# A Minibinder Interface on a Sterol-Binding Domain

The starting design was a 93-residue minibinder, modelled against a largely helical patch of a sterol-binding domain protein from Frankiaceae.

Target: MPQTLPDLAAFSLEELVAYTGGLSDAALTELMSGPERTTLLDEYFGRIARQAIPEKIKGQDAVVHFHITERPDGGVDYYEMVVRDGACTISKQVVESAKVTVTLDGVRFIKLISGKADPTKWFLTRKLKISGDMIFGGKVMSWFDIPTP

Starting design: GRRRRLRRIIRRAERILRRLERLLAEQRRRGMKEEIDLMLKYAGGFVYHLEEEDLELDEDLDEEIDPDDPVELSMAYIHVRRVYRAARRRLAQ

Here is the predicted structure of the unmutated complex.
Amino acid sequence: MPQTLPDLAAFSLEELVAYTGGLSDAALTELMSGPERTTLLDEYFGRIARQAIPEKIKGQDAVVHFHITERPDGGVDYYEMVVRDGACTISKQVVESAKVTVTLDGVRFIKLISGKADPTKWFLTRKLKISGDMIFGGKVMSWFDIPTP
Amino acid sequence: GRRRRLRRIIRRAERILRRLERLLAEQRRRGMKEEIDLMLKYAGGFVYHLEEEDLELDEDLDEEIDPDDPVELSMAYIHVRRVYRAARRRLAQ
């Protein structure tokens, strides 16, 4: 497999989900451990924000934090999702308090948005951590039109 | 083989569910009823597809859960019930 990603800016969310969903677990691990990790995460979060369903987010005011763990340097990638005034935005600057924080590694994040998740198993085995209002977190997931394979 | 594996998963799930139901009932009596009921209602509604080859249950799953944590108990119950129903469905096919 080449180490460089294709031009992700040209991909739709459906194409991006198909691309990463076609990768083996070993290939996903390599991708999330390599130099293209941040590019891929940024592209996924940006595309998810654009999939917010207008009718579902109208009138909502919510902040959700995502902590994407197992970064090769031991750090964590942070994303702040704000749904407010009929819009959904993603920022890597965490400036507001969140009602729910979702913590998982990069490979599991890709699997979650690709419809290959087992989130109850991941929660029970400490691979997925949800802090704060878990019931609200479930509601927020319904606001986005994420393709499944 | 396949049928024996599914029957084992089903029997294990039944044992674990009985214990989780007792533990959840205790937490409801201790004042956590509303939290448990809401958790089971909303988290149990997530739609996830389980492939047959991914169906599995650890024998000691219920022993590794904090019996005083209603969130963990509820998530375990949802998970085991989903695996149980999937295994029964597959065995009937």

Binder helix 4 supplied most of the interface. Its V71, M75, A76 and I78 covered a surface formed by target T120, F123, L124 and M134. Its H79 and R82 hydrogen-bonded to target T120, while E72 and R82 formed salt bridges with target R126 and D118, respectively. On binder helix 2, L38 lay against target I135 and M39 against target M134. In the following loop, Y48 rested on target P119 and E56 paired with target K121.

All structures were computed, and every effect on binding was calculated rather than measured. Each variant was made from the best design so far, called the incumbent, and compared with it.

## Helices 2 and 4

The variant L38E/M75L ranked worse than the starting design. Binder L38 had contacted target I135, and M75 had contacted target T120 and F123. A carboxylate beside isoleucine and a branched replacement for methionine were both plausible liabilities, but the variant could not be placed reliably, and their effects were not separated.

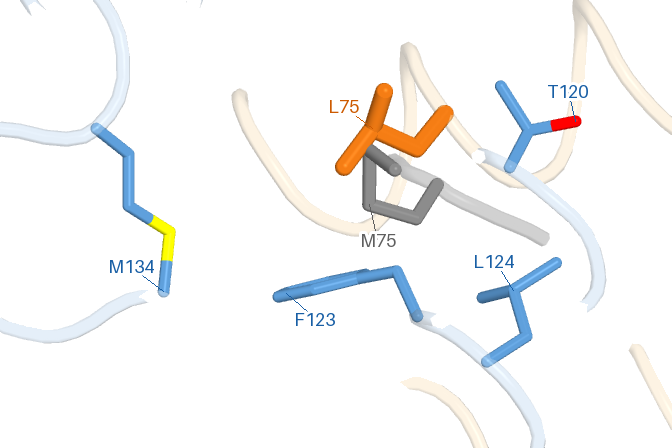
M75L beside target T120, F123, L124 and M134, with the old side chain gray, the new one orange and target residues blue. Throughout, dashed lines are the polar contacts of just the one model drawn; some don't hold up in repeat predictions, and the text doesn't count them.

M39H was favored by the calculation and became the incumbent. Methionine at this helix 2 position had touched target M134, whereas histidine reached both M134 and I135, suggesting that a flat ring suited the pair. Elsewhere, binder Y48 gained contact with target D118, and M75 exchanged target T120 for L124.

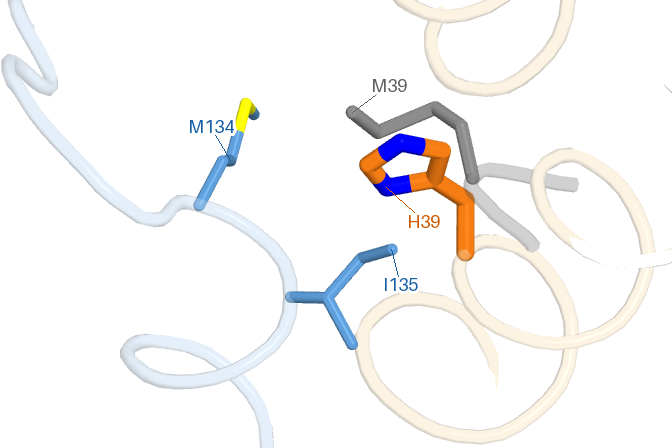
M39H beside target M134 and I135.

## The binder loops

E56K/I65V ranked far worse than the incumbent and gave no dependable bound model. Binder E56 had formed a salt bridge with target K121, while I65 only grazed target L124. Lysine could have turned attraction into repulsion, although the smaller valine may also have contributed.

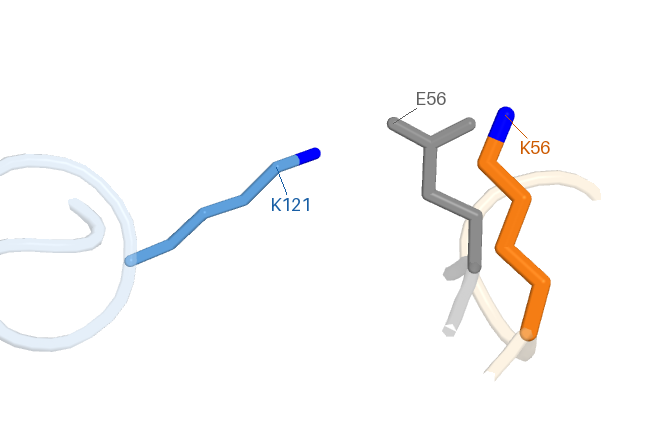
E56K beside target K121.

For H49S, predicted binding was weaker. Binder H49 had brushed target G115, A117 and P149, and the shorter serine made no consistent contact. Binder M75 regained target T120, yet the ranking fell, so the light contacts of histidine, or its influence on loop shape, may have mattered.

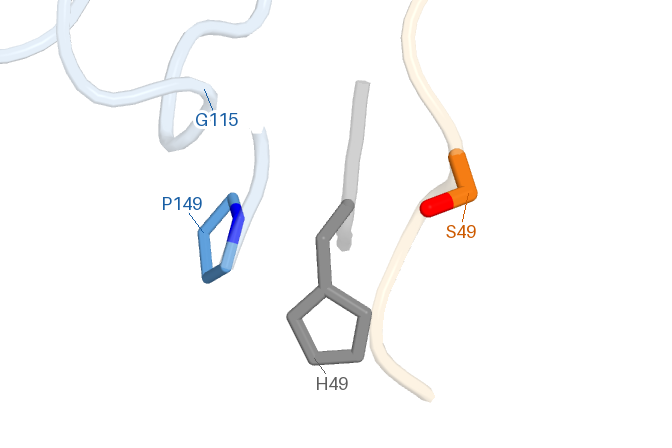
H49S beside target G115 and P149.

## The surface around target F123

M75L, made alone, was strongly disfavored. In the incumbent, this helix 4 methionine lay among target F123, L124 and M134; with leucine, the binder's placement became uncertain. Both side chains are hydrophobic, so the likely difficulty was shape: a flexible, unbranched methionine can follow a surface that a forked leucine cannot.

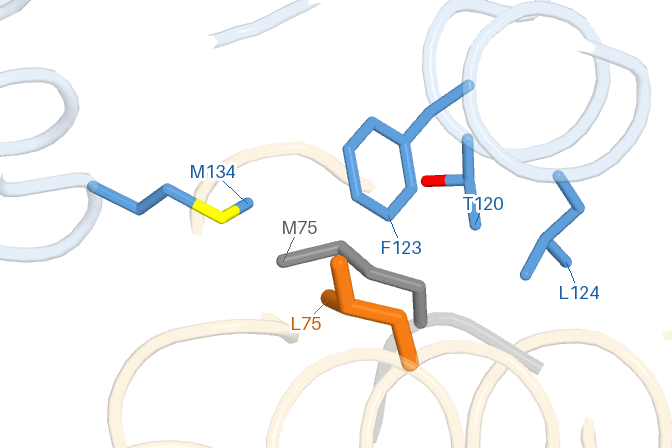
M75L among target T120, F123, L124 and M134.

H49M/M75L also ranked far worse, again without a reliable complex. It altered both the loop residue near target G115 and the methionine against target F123. Since M75L alone carried a large penalty, the result showed only that H49M did not rescue it.

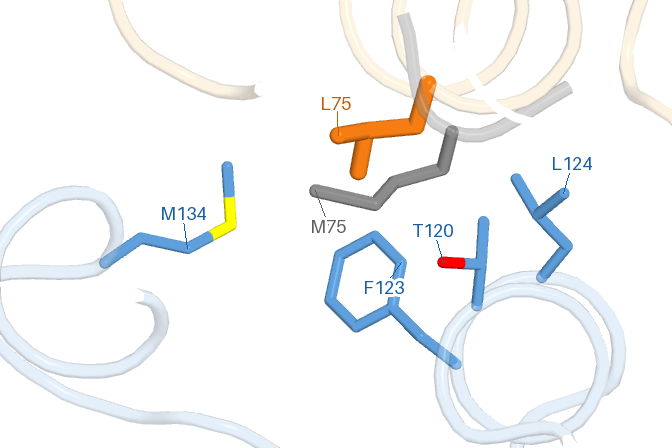
The M75L mutation of this pair, with target T120, F123, L124 and M134.

The predicted effect of H39Y/V71F was negative. Binder Y39 kept the contacts with target M134 and I135, and F71, like valine, met target F123 and M134. Nearby, binder E72 gained target F123, and M75 moved from target L124 to T120. The larger rings found no new partners and may have disturbed neighboring packing, but neither could be blamed alone.

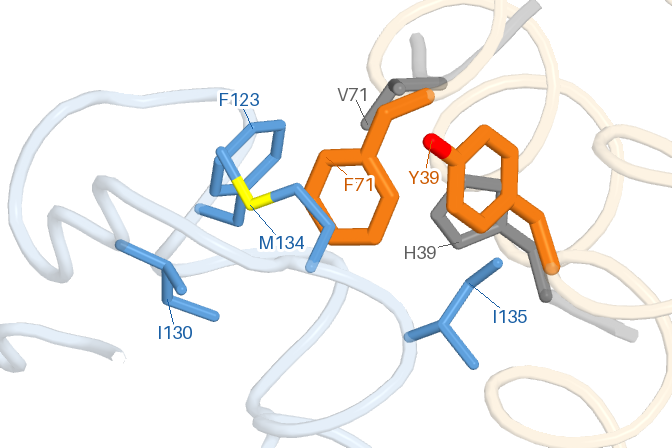
V71F and H39Y with target F123, I130, M134 and I135.

## Helix 2 and the adjoining loop

Y42I/H49V was predicted to bind far worse. On binder helix 2, Y42 had lain across target I135, G138 and K139, while H49 skimmed the loops at target G115 and P149. Both rings gave way to smaller, β-branched side chains, and no trustworthy arrangement emerged to show which loss mattered more.

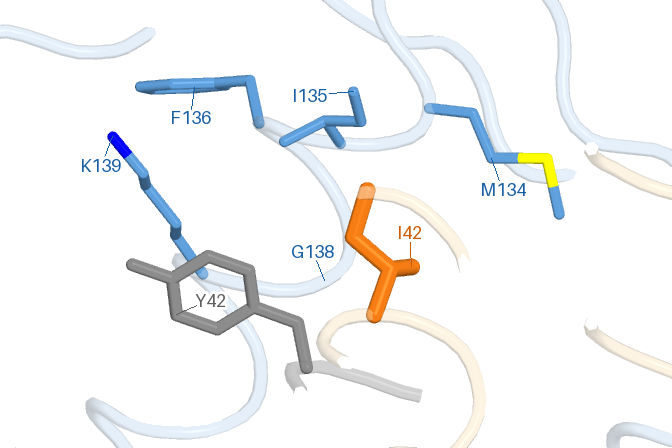
Y42I, superimposed on the earlier design's pose, with target M134, I135, F136, G138 and K139.

Y42W likewise ranked far worse. Tryptophan preserved aromatic character, but the calculation no longer settled on a binding geometry. Its larger double ring may not have fitted where tyrosine lay over target I135, G138 and K139.

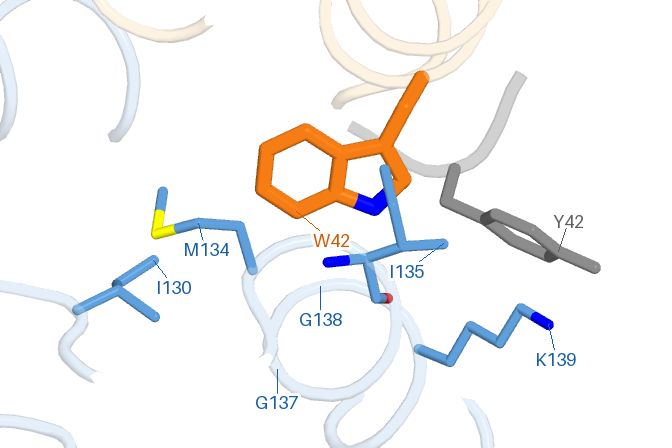
Y42W near target M134, I135, G138 and K139.

Y42T/E72N was disfavored. Binder T42 lost target K139 and barely reached I135 and G138. On helix 4, N72 gave up the salt bridge to target R126 and only brushed L124. Reduced coverage at position 42 was a reasonable explanation, though the pair did not isolate it.

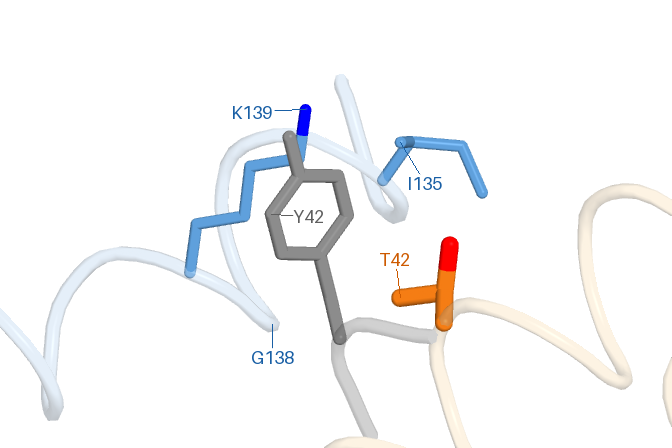
Y42T beside target I135, G138 and K139.

With H39I, predicted binding was weaker. Isoleucine retained target I135 but lost M134, and binder M75 shifted from target L124 to T120. Methionine and isoleucine had each met just one of M134 and I135, so histidine perhaps offered a compact way to span both. Tyrosine had also spanned them, but with more bulk and in a disfavored pair.

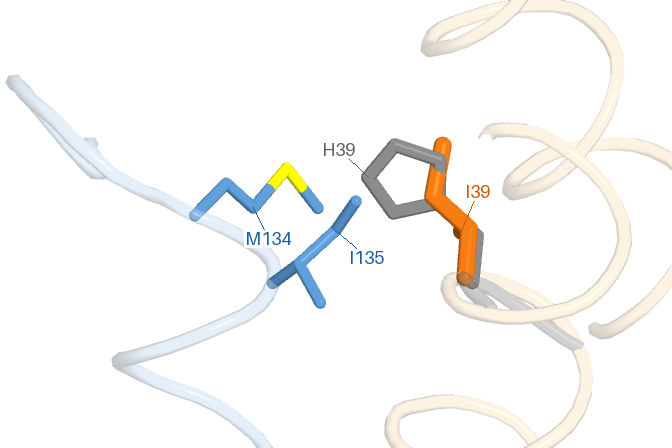
H39I beside target M134 and I135.

H49E ranked worse. Like serine, glutamate failed to maintain the loop's light contacts with target G115, A117 and P149. The salt bridge from binder E56 to target K121 also disappeared. Two different single replacements thus suggested that H49 contributed more than its sparse contacts implied.

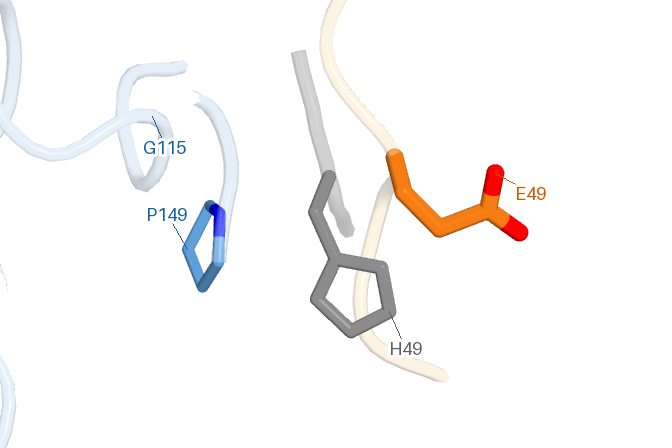
H49E beside target G115 and P149.

E34R/A43Y was predicted to bind better, and both helix 2 mutations joined M39H in the incumbent. Position 34 had no persistent target contact before or after. A43 had none either, but Y43 reached target I130, M134 and G138 and hydrogen-bonded to the backbone of the latter two. Because glycine leaves its backbone exposed, a ring bearing a hydroxyl can approach it closely.

Binder Y48 also traded target D118 for L112, and M75 regained target T120. The contacts pointed to tyrosine as the likelier contributor, although neither mutation was tested alone.

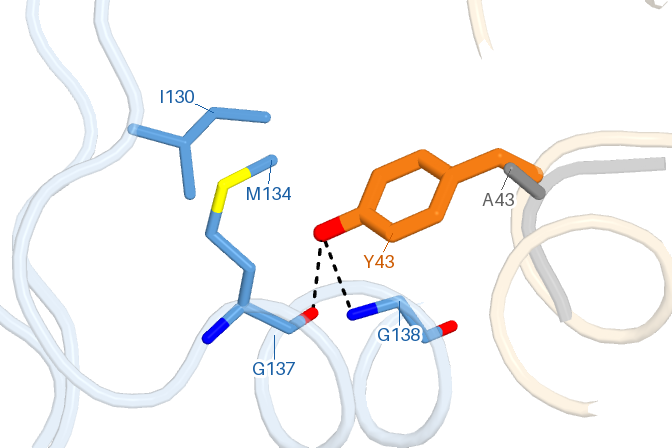
A43Y with target I130, M134, G137 and G138.

## Helix 4 near target L124

M75I was disfavored relative to the new incumbent. Isoleucine retained methionine's contacts with target T120, F123 and L124. However, binder I78 lost target T120, and the hydrogen bond from H79 moved from target D118 to T120. As with leucine, branching may have changed how the helix was seated.

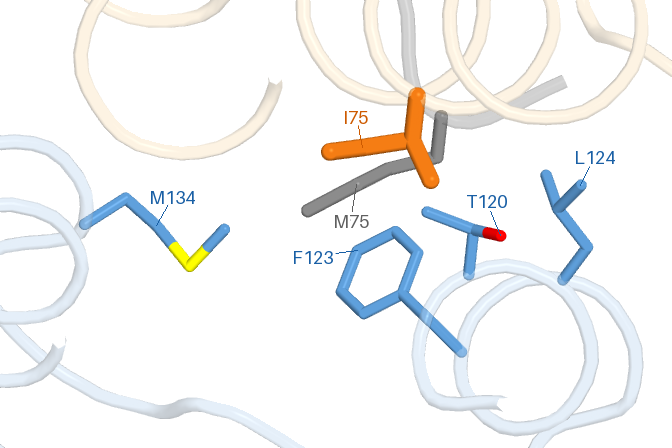
M75I among target T120, F123, L124 and M134.

E72R ranked better and was carried forward. Glutamate had formed a salt bridge with target R126; arginine instead lay against target L124 and hydrogen-bonded to its backbone, despite the nearby positive charge of R126. Binder R82 gained packing against target D118, while Y48 lost target L112 and E56 lost its bridge to target K121. The new packing and hydrogen bond apparently outweighed these costs, perhaps because water screens exposed charges.

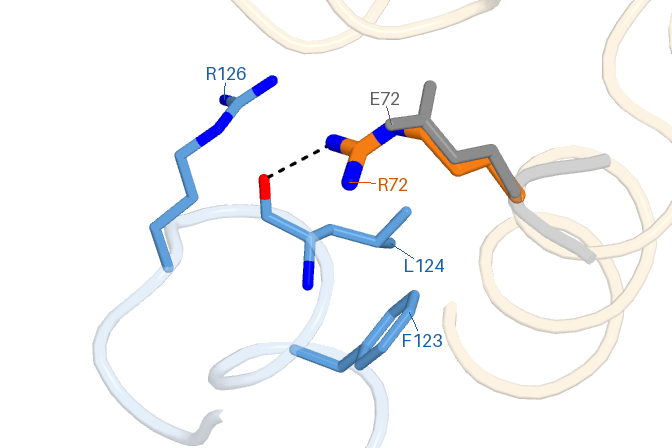
E72R beside target F123, L124 and R126.

## The interface as a whole

The best design carried E34R/M39H/A43Y/E72R. It ranked far better than the start, and its interface was predicted with confidence.

Final design: GRRRRLRRIIRRAERILRRLERLLAEQRRRGMKREIDLHLKYYGGFVYHLEEEDLELDEDLDEEIDPDDPVRLSMAYIHVRRVYRAARRRLAQ

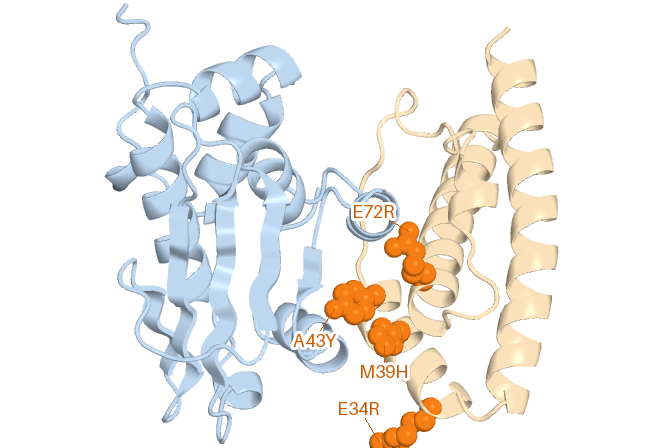
The final complex, with the target pale blue, the binder pale orange and side chains differing from the start as orange spheres.

The predictions favored a binder that covered two neighboring target surfaces. Around target M134, I135 and G138, they favored histidine at binder position 39 and tyrosines at 42 and 43, with L38 retained alongside. Around target T120, F123 and L124, they favored an unbranched methionine at binder position 75 and an arginine at 72 that reached the target backbone. Binder V71, A76 and I78 completed this packing, while H79 and R82 made polar contacts with target D118.

At the edge, histidine was preferred at binder position 49, which in the final model touched target P149 and shared a backbone hydrogen bond with target G115. Binder E64 supplied a salt bridge to target R126.

The changes to avoid, by these predictions, were branching at binder position 75, isoleucine at 39, tryptophan at 42, and serine or glutamate at 49. Smaller residues at 42, added bulk at 39 and 71, and the charge changes L38E and E56K were disfavored only alongside another mutation, so the evidence against each was less direct.